# Mutations in a minibinder against a YCII-related domain-containing protein

The target is a YCII-related domain-containing protein from leotiomyceta, or possibly one domain of it: MTRRNMATASPKKEWFCILPDKPNVLELRSKAKQGHYEGVGPLVAAGKLVAGGAMFESHPVEGEPALFKGSMIVYTGENVEEVRRIINNDTYAKSGVWDLEKAQIIPYVSAVREPMA

The starting design is a 76-residue minibinder: MTAEQKAVAKIRELKADPSLNLKQKRRAFLGFLLRFPTEDRREEVIASRRARETFERAFGYPWERFTRVLRGLMMM

In silico complex, binder last:
């Protein structure tokens, strides 16, 4: 197996995070989303959030409310404790959109992914 | 300043920053737009020909690909 030659740095540790919504949070999610984006921005800029998106019961249909199930986010971090702090500081965590008792933080290696912009 | 003017100014600031590579500059711009106070302001930038032309000239990266990522993050 041919190893990629990276003379200066190892890839950052990635953590695949499944962050389910609590039930009946659609309105709360809408109210909290601007704070969520404001917190996400610096993470993206620093390379601490490298993939992510919303999860749904079914793909959204224009003109109908989105049926969110939660978020899927790949963070970078030295350890699970760092990642948990990032999650806990998110507006969706603080406002009660995410069901943190059901959150999963899974060590992860990306095999196929387009680079984020 | 309008959202368009802020976006153009930020692209120029990032272009001039020697401490960041192009990928880091694009990520910084993405993060900057996510911190706008309203979705309407982000949509103004997405629709702006001036922002698109400034971005592509500065970073050599397709605006449509960049804005697809931004719209995906706006759904998180």
């Amino acid at each position: 197996m041919t190893r990629r030659n990276m003379a200066t740095a190892s890839p950052k540790k990635e953590w695949f995070c499944i962050l389910p919504d609590k039930p009946n949070v659609l309105e709360l999610r809408s109210k909290a989303k601007q704070g969520h984006y404001e917190g996400v921005g610096p993470l993206v800029a620093a390379g601490k959030l490298v993939a992510g998106g919303a999860m749904f019961e079914s793909h959204p249909v224009e003109g109908e409310p989105a049926l969110f199930k939660g978020s899927m986010i790949v963070y970078t971090g030295e350890n699970v404790e760092e990642v948990r702090r990032i999650i806990n500081n998110d507006t969706y965590a603080k406002s009660g959109v995410w069901d943190l008792e059901k959150a999963q933080i899974i060590p992860y290696v990306s095999a196929v992914r387009e680079p984020m912009a | 300043m309008t959202a368009e003017q802020k976006a153009v100014a930020k692209i120029r600031e990032l272009k001039a920053d020697p401490s960041l590579n192009l990928k880091q500059k694009r990520r910084a711009f993405l993060g900057f737009l996510l911190r706008f106070p309203t979705e309407d302001r982000r949509e103004e930038v997405i629709a702006s020909r001036r922002a698109r032309e400034t971005f592509e000239r500065a970073f050599g990266y397709p605006w449509e690909r960049f804005t697809r990522v931004l719209r995906g993050l706006m759904m998180m």

The site comprises a helical face (including K33, Q34, Y37, G41, P42 and V44), strand residues such as G52, G53 and I73, and the target's tail, E114 to A117. The binder meets it mainly through helices 2, 3 and 5. All structures and effects on binding come from computation, and none has been measured. Each mutant is built on, and compared with, the best design so far, and only improvements are carried forward.

## 1. R26V, R42N

Binder R26 rests against target A117, while R42 hydrogen-bonds to target Q34 and lies against Y37. With both replaced, predicted binding is weaker. The mutant cannot be placed reliably on the target; the shorter side chains may fail to reach these partners.

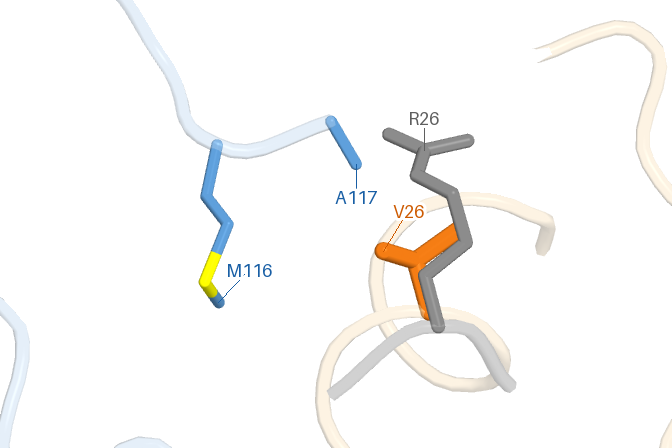
R26V near target M116 and A117, with the old side chain gray, the new one orange and target residues blue. Throughout, dashed lines are the polar contacts of just the one model drawn; the description keeps to bonds found in a majority of the models.

## 2. F36L

Binder F36, in a loop, forms a backbone hydrogen bond to target Q34. Leucine is predicted to be tolerated, with no real change, and is not adopted. The bond persists, presumably because it needs no particular side chain.

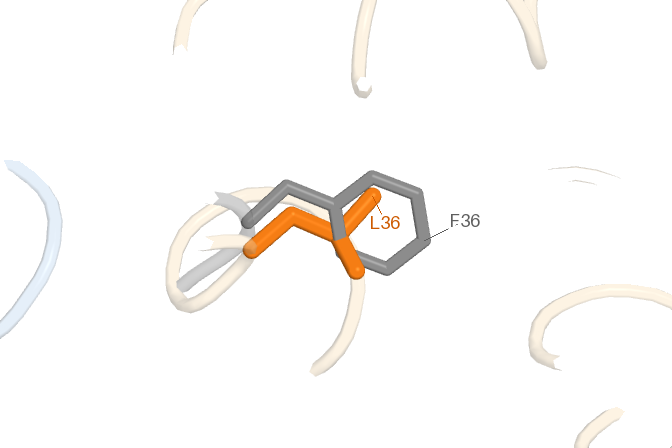
F36L, with no target residue close enough to draw.

## 3. A28S, L34M, R35M, R41A

In binder helix 2, A28 grazes target A45, L34 touches G41 and R35 touches P42; R41, in helix 3, has no steady partner. The result is a predicted gain, and all four mutations are kept. Binder M34 now meets target Y37 and M35 covers G41 and P42, while S28 and A41 add no contacts. Flexible, nonpolar methionines may suit this face, though no mutation is isolated.

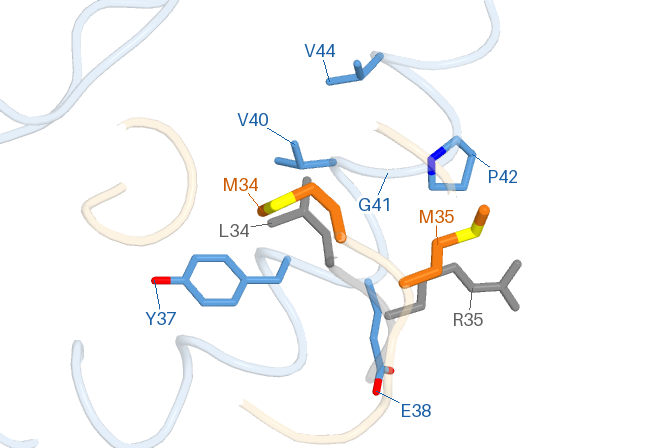
L34M and R35M near target Y37, G41 and P42.

## 4. N21R, R26K, R27V, M74H

Binder loop residue N21 has no regular contact. R26 hydrogen-bonds to the backbone of target A117, R27 lies across V44, A45 and G47, and M74 makes a backbone hydrogen bond to Y37. Predicted binding is far weaker. No dependable complex emerges, so blaming the two lost arginines is only a guess.

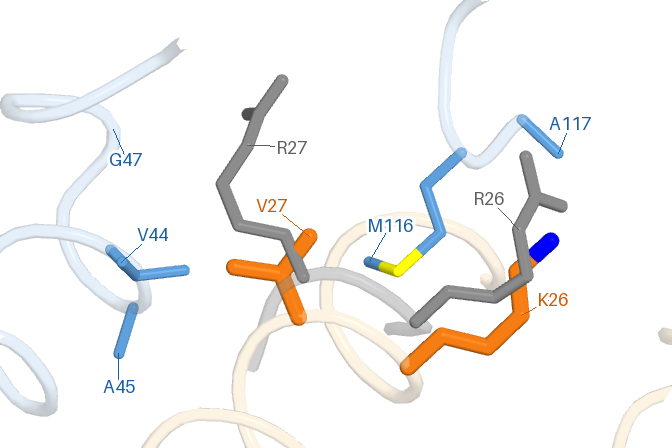
R27V and R26K near target V44, A45, G47 and A117.

## 5. Q24I, L30I, M35F, F36K

Binder Q24 lacks a steady partner, L30 sits against target V44 and M116, M35 covers G41 and P42, and F36 bonds through its backbone to Q34. Together the mutations are expected to hurt. The binder's placement is uncertain, so contacts cannot explain the loss.

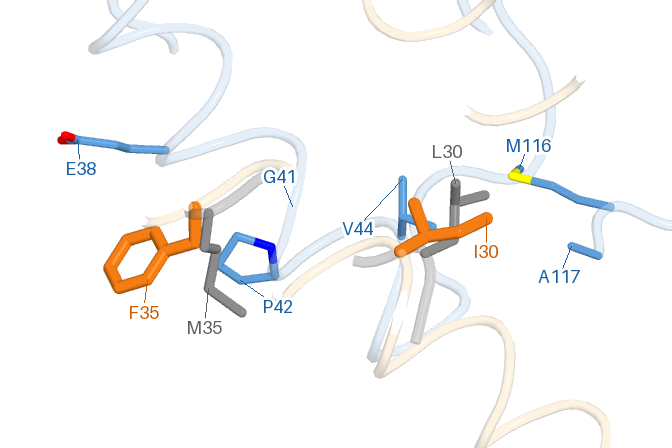
M35F and L30I near target G41, P42, V44 and M116.

## 6. K23Q, M35E

In binder helix 2, K23 brushes target A117 and M35 covers G41 and P42. Predicted binding is about the same, and neither mutation is kept. Binder Q23 settles against A117 and V69 against M116, while E35 retains only P42. These small shifts may cancel.

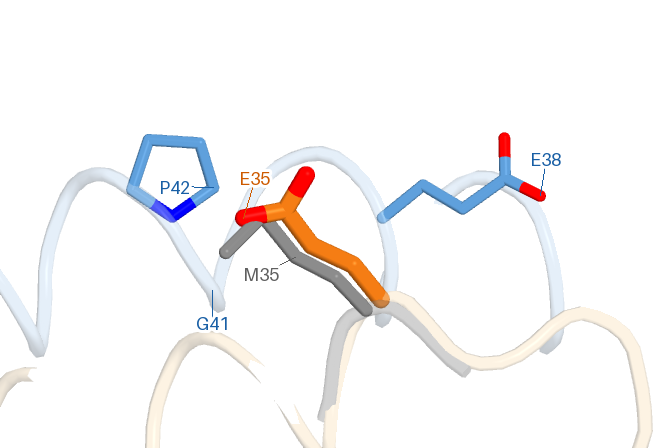
M35E near target E38, G41 and P42.

## 7. Y61A

Binder loop residue Y61 leans on target A117. Removing its ring is predicted to make little difference, and tyrosine stays. A61 has no steady contact, binder M35 loses G41 and V69 gains M116. The ring therefore seems dispensable.

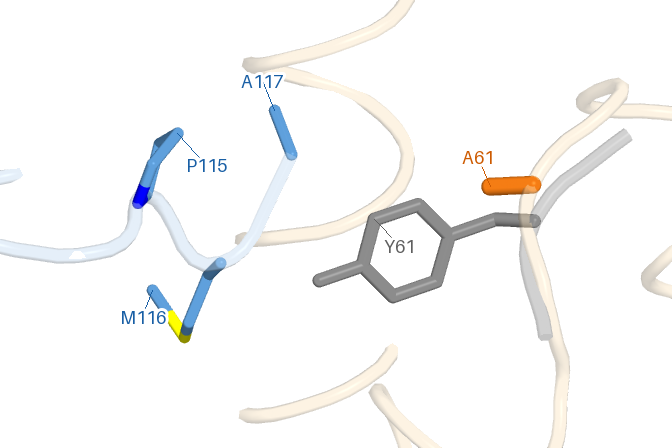
Y61A near target P115, M116 and A117.

## 8. L30K

Binder L30, in helix 2, bridges target V44 and M116. By the model, the mutant is less likely to bind. K30 keeps only V44, and the binder loses the R26 hydrogen bond to A117 and the E39 salt bridge to K33, although R27 gains a bond to the A45 backbone and M34 reaches G41. A charge probably sits poorly between two nonpolar side chains.

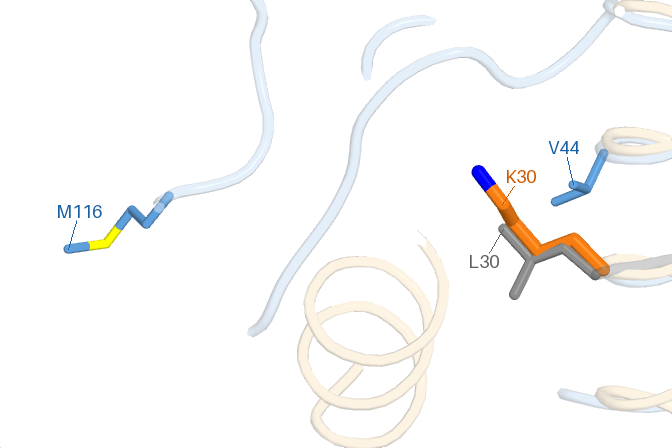
L30K near target V44 and M116.

## 9. G31L, M35V

Binder G31, in helix 2, skims target G41, V44 and A45, and M35 covers G41 and P42. The predicted loss is large, and no trustworthy arrangement is found. Leucine may crowd the spot where the helices approach, though valine could also contribute.

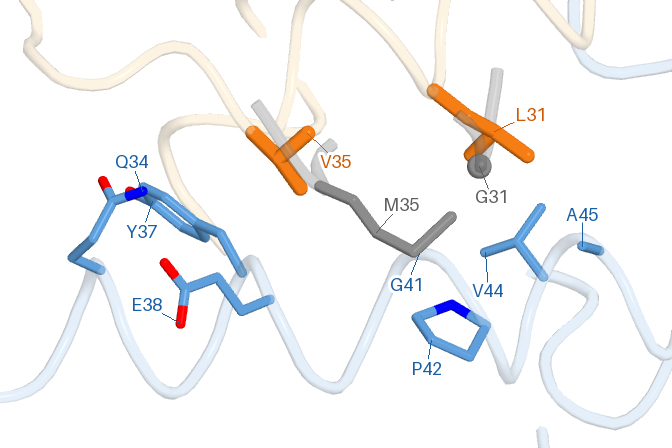
M35V and G31L near target G41, P42, V44 and A45.

## 10. F32W, E39D

Binder F32, in helix 2, has no steady target contact; E39, in helix 3, forms a salt bridge with target K33. Predicted binding is stronger, and both mutations are kept. D39 preserves the bridge and W32 finds no partner, while binder R26 loses its bond to A117 and M35 loses G41. The contacts do not explain the gain.

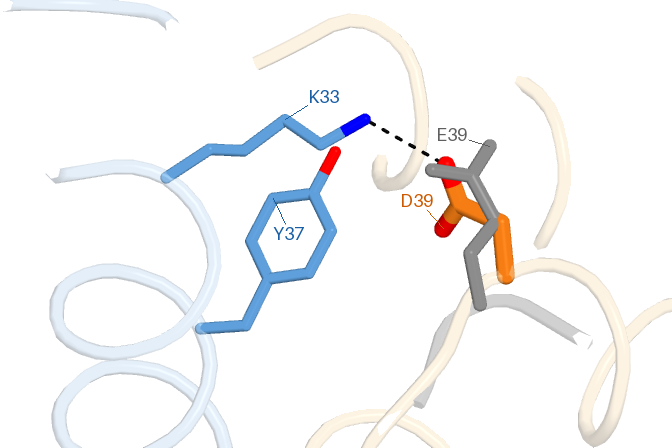
E39D near target K33 and Y37.

## 11. G31S, M35E

Binder G31 lies just within reach of target G41, V44 and A45, and M35 touches P42. The pair is predicted to be severely damaging, and the binding geometry is unresolved. Since M35E is tolerated in mutant 6, albeit in another background, serine is the likelier cause: even a small side chain may not fit.

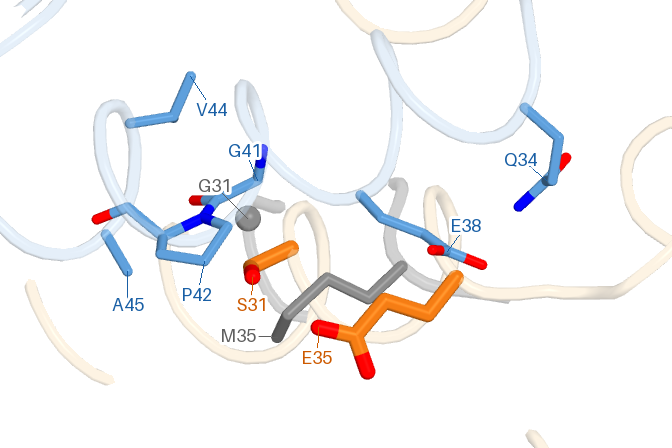
G31S and M35E near target G41, P42, V44 and A45.

## 12. R42M, M76L

Binder R42 engages target Q34 and Y37. The terminal M76 nestles against target H36, G53 and I73, with backbone hydrogen bonds to R29 and Y92. The outcome is a predicted loss. M42 keeps only Y37, L76 contacts V40, G52, G53 and I73 and bonds to S71 instead, and binder M34 gains V40 and G41. The extra nonpolar contact may not repay the lost hydrogen bonds.

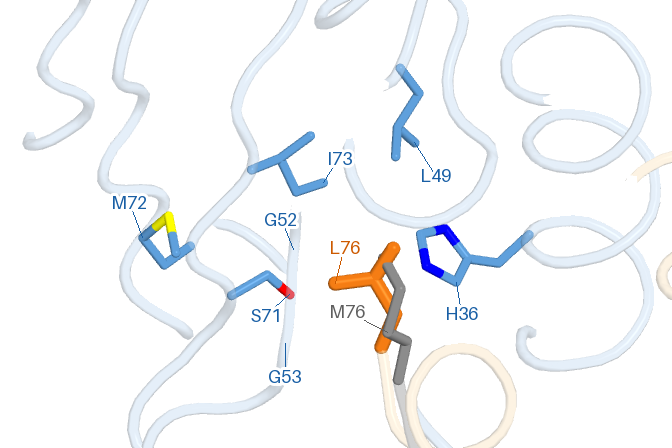
M76L near target H36, G52, G53, S71 and I73.

## 13. L30F, D39I

Binder L30 touches target V44, and D39 pairs with K33. This mutant is far less likely to bind, by the model. F30 still meets V44, but I39 merely grazes Q34. Binder F66 loses A117 and M76 loses H36, while M34 gains V40. The missing salt bridge, the bulkier ring or both may be responsible.

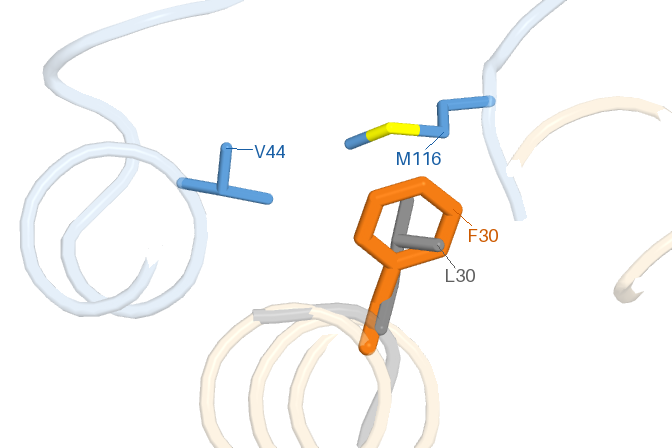
L30F near target V44 and M116.

## 14. F36L

Binder F36 still makes its backbone hydrogen bond to target Q34. In this background leucine is expected to help, and it is kept. The bond is unchanged, so the contacts do not explain the difference from mutant 2.

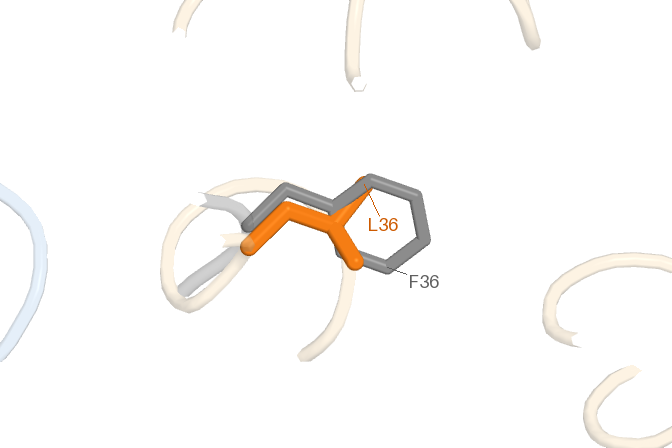
F36L, with no target residue near enough to show.

## 15. K23L, T38L

Binder K23 now has no steady partner, and loop residue T38 brushes target Q34. The mutations bring a predicted gain and are carried forward. L23 lightly touches target P115, M116 and A117, and L38 still brushes Q34. Binder M34 gains V40, M74 settles against Y37 and M75 forms a backbone bond to R29, while R27 loses V44, M75 loses F56 and M76 loses H36. The benefit may reflect a subtle reseating of the whole interface.

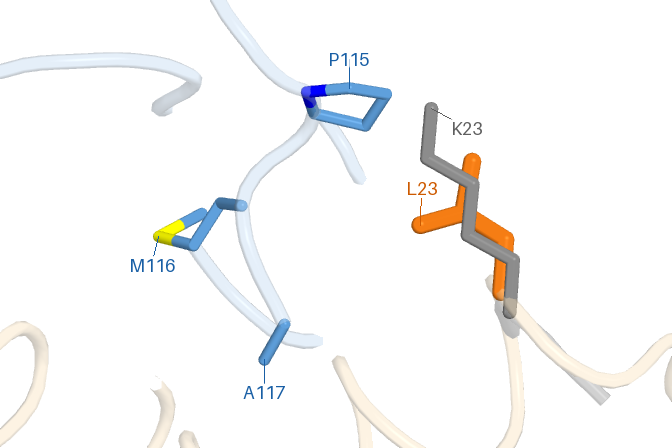
K23L near target P115, M116 and A117.

## 16. R26G, S28G, F66Y, L73F

In binder helix 2, R26 again hydrogen-bonds to target A117 and S28 grazes A45. In helix 5, F66 rests on A117 and L73 skims Y37, V44 and L49. Predicted binding is much weaker. G26 loses contact, G28 still grazes A45, Y66 moves to M116 and F73 meets L49 and A51. Binder R42 releases Q34 and Y37, M34 trades Y37 for G41, and M76 gains L49. Two glycines may loosen helix 2, and the larger side chains may displace helix 5.

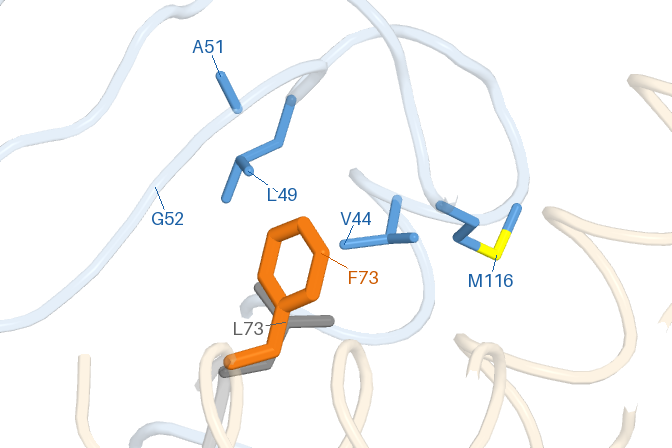
L73F near target V44, L49 and A51.

## 17. R26L, F66V

Binder R26 and F66 both touch target A117, with R26 also hydrogen-bonding to its backbone. Replacing them is expected to hurt. L26 shifts to M116, V66 has no steady partner and binder M34 gains G41. The lost hold on the target's last residue is a plausible cause.

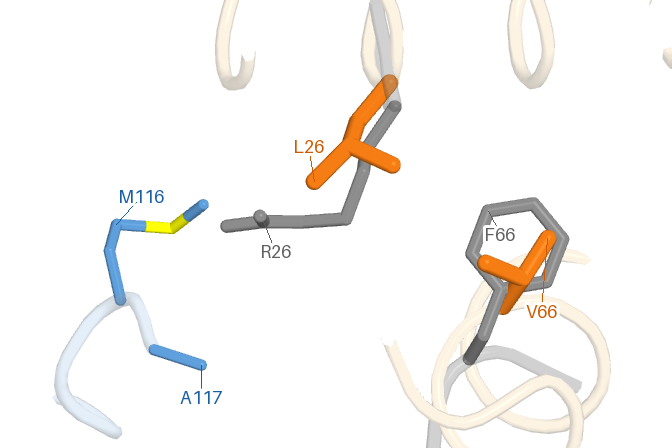
R26L and F66V near target M116 and A117.

## The final design and what the target wants

Mutant 15 is the best overall, with a confidently modelled interface and far stronger predicted binding than the start. It carries K23L, A28S, F32W, L34M, R35M, F36L, T38L, E39D and R41A: MTAEQKAVAKIRELKADPSLNLLQKRRSFLGWLMMLPLDDAREEVIASRRARETFERAFGYPWERFTRVLRGLMMM

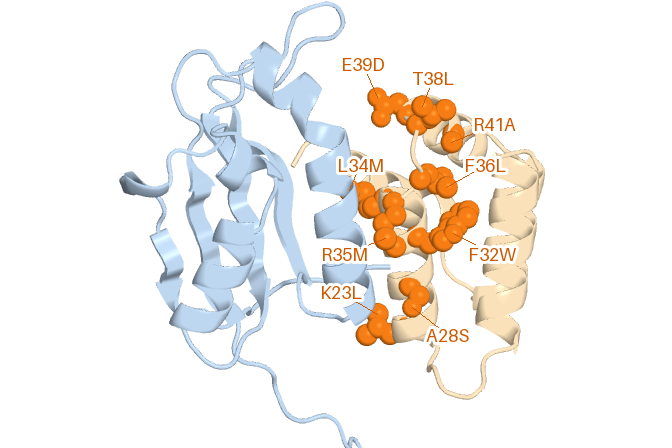
The final complex, with the target pale blue, the binder pale orange and side chains that differ from the start as orange spheres.

Against the target's helical face, the predictions favor a nonpolar binder surface: L30 between V44 and M116, M34 on Y37 and V40, M35 on P42, and glycine at 31. Beside it they favor an acid at binder position 39 for target K33, and R42 for Q34 and Y37. Binder R26 and F66 hold target A117, R65 pairs with E114, and M76 reaches the strands. Binder position 61 appears permissive.

The predictions argue most directly against lysine at binder position 30. On the evidence of combined mutations only, they also disfavor adding a side chain at 31, replacing R26 or R42, and removing the acid at 39.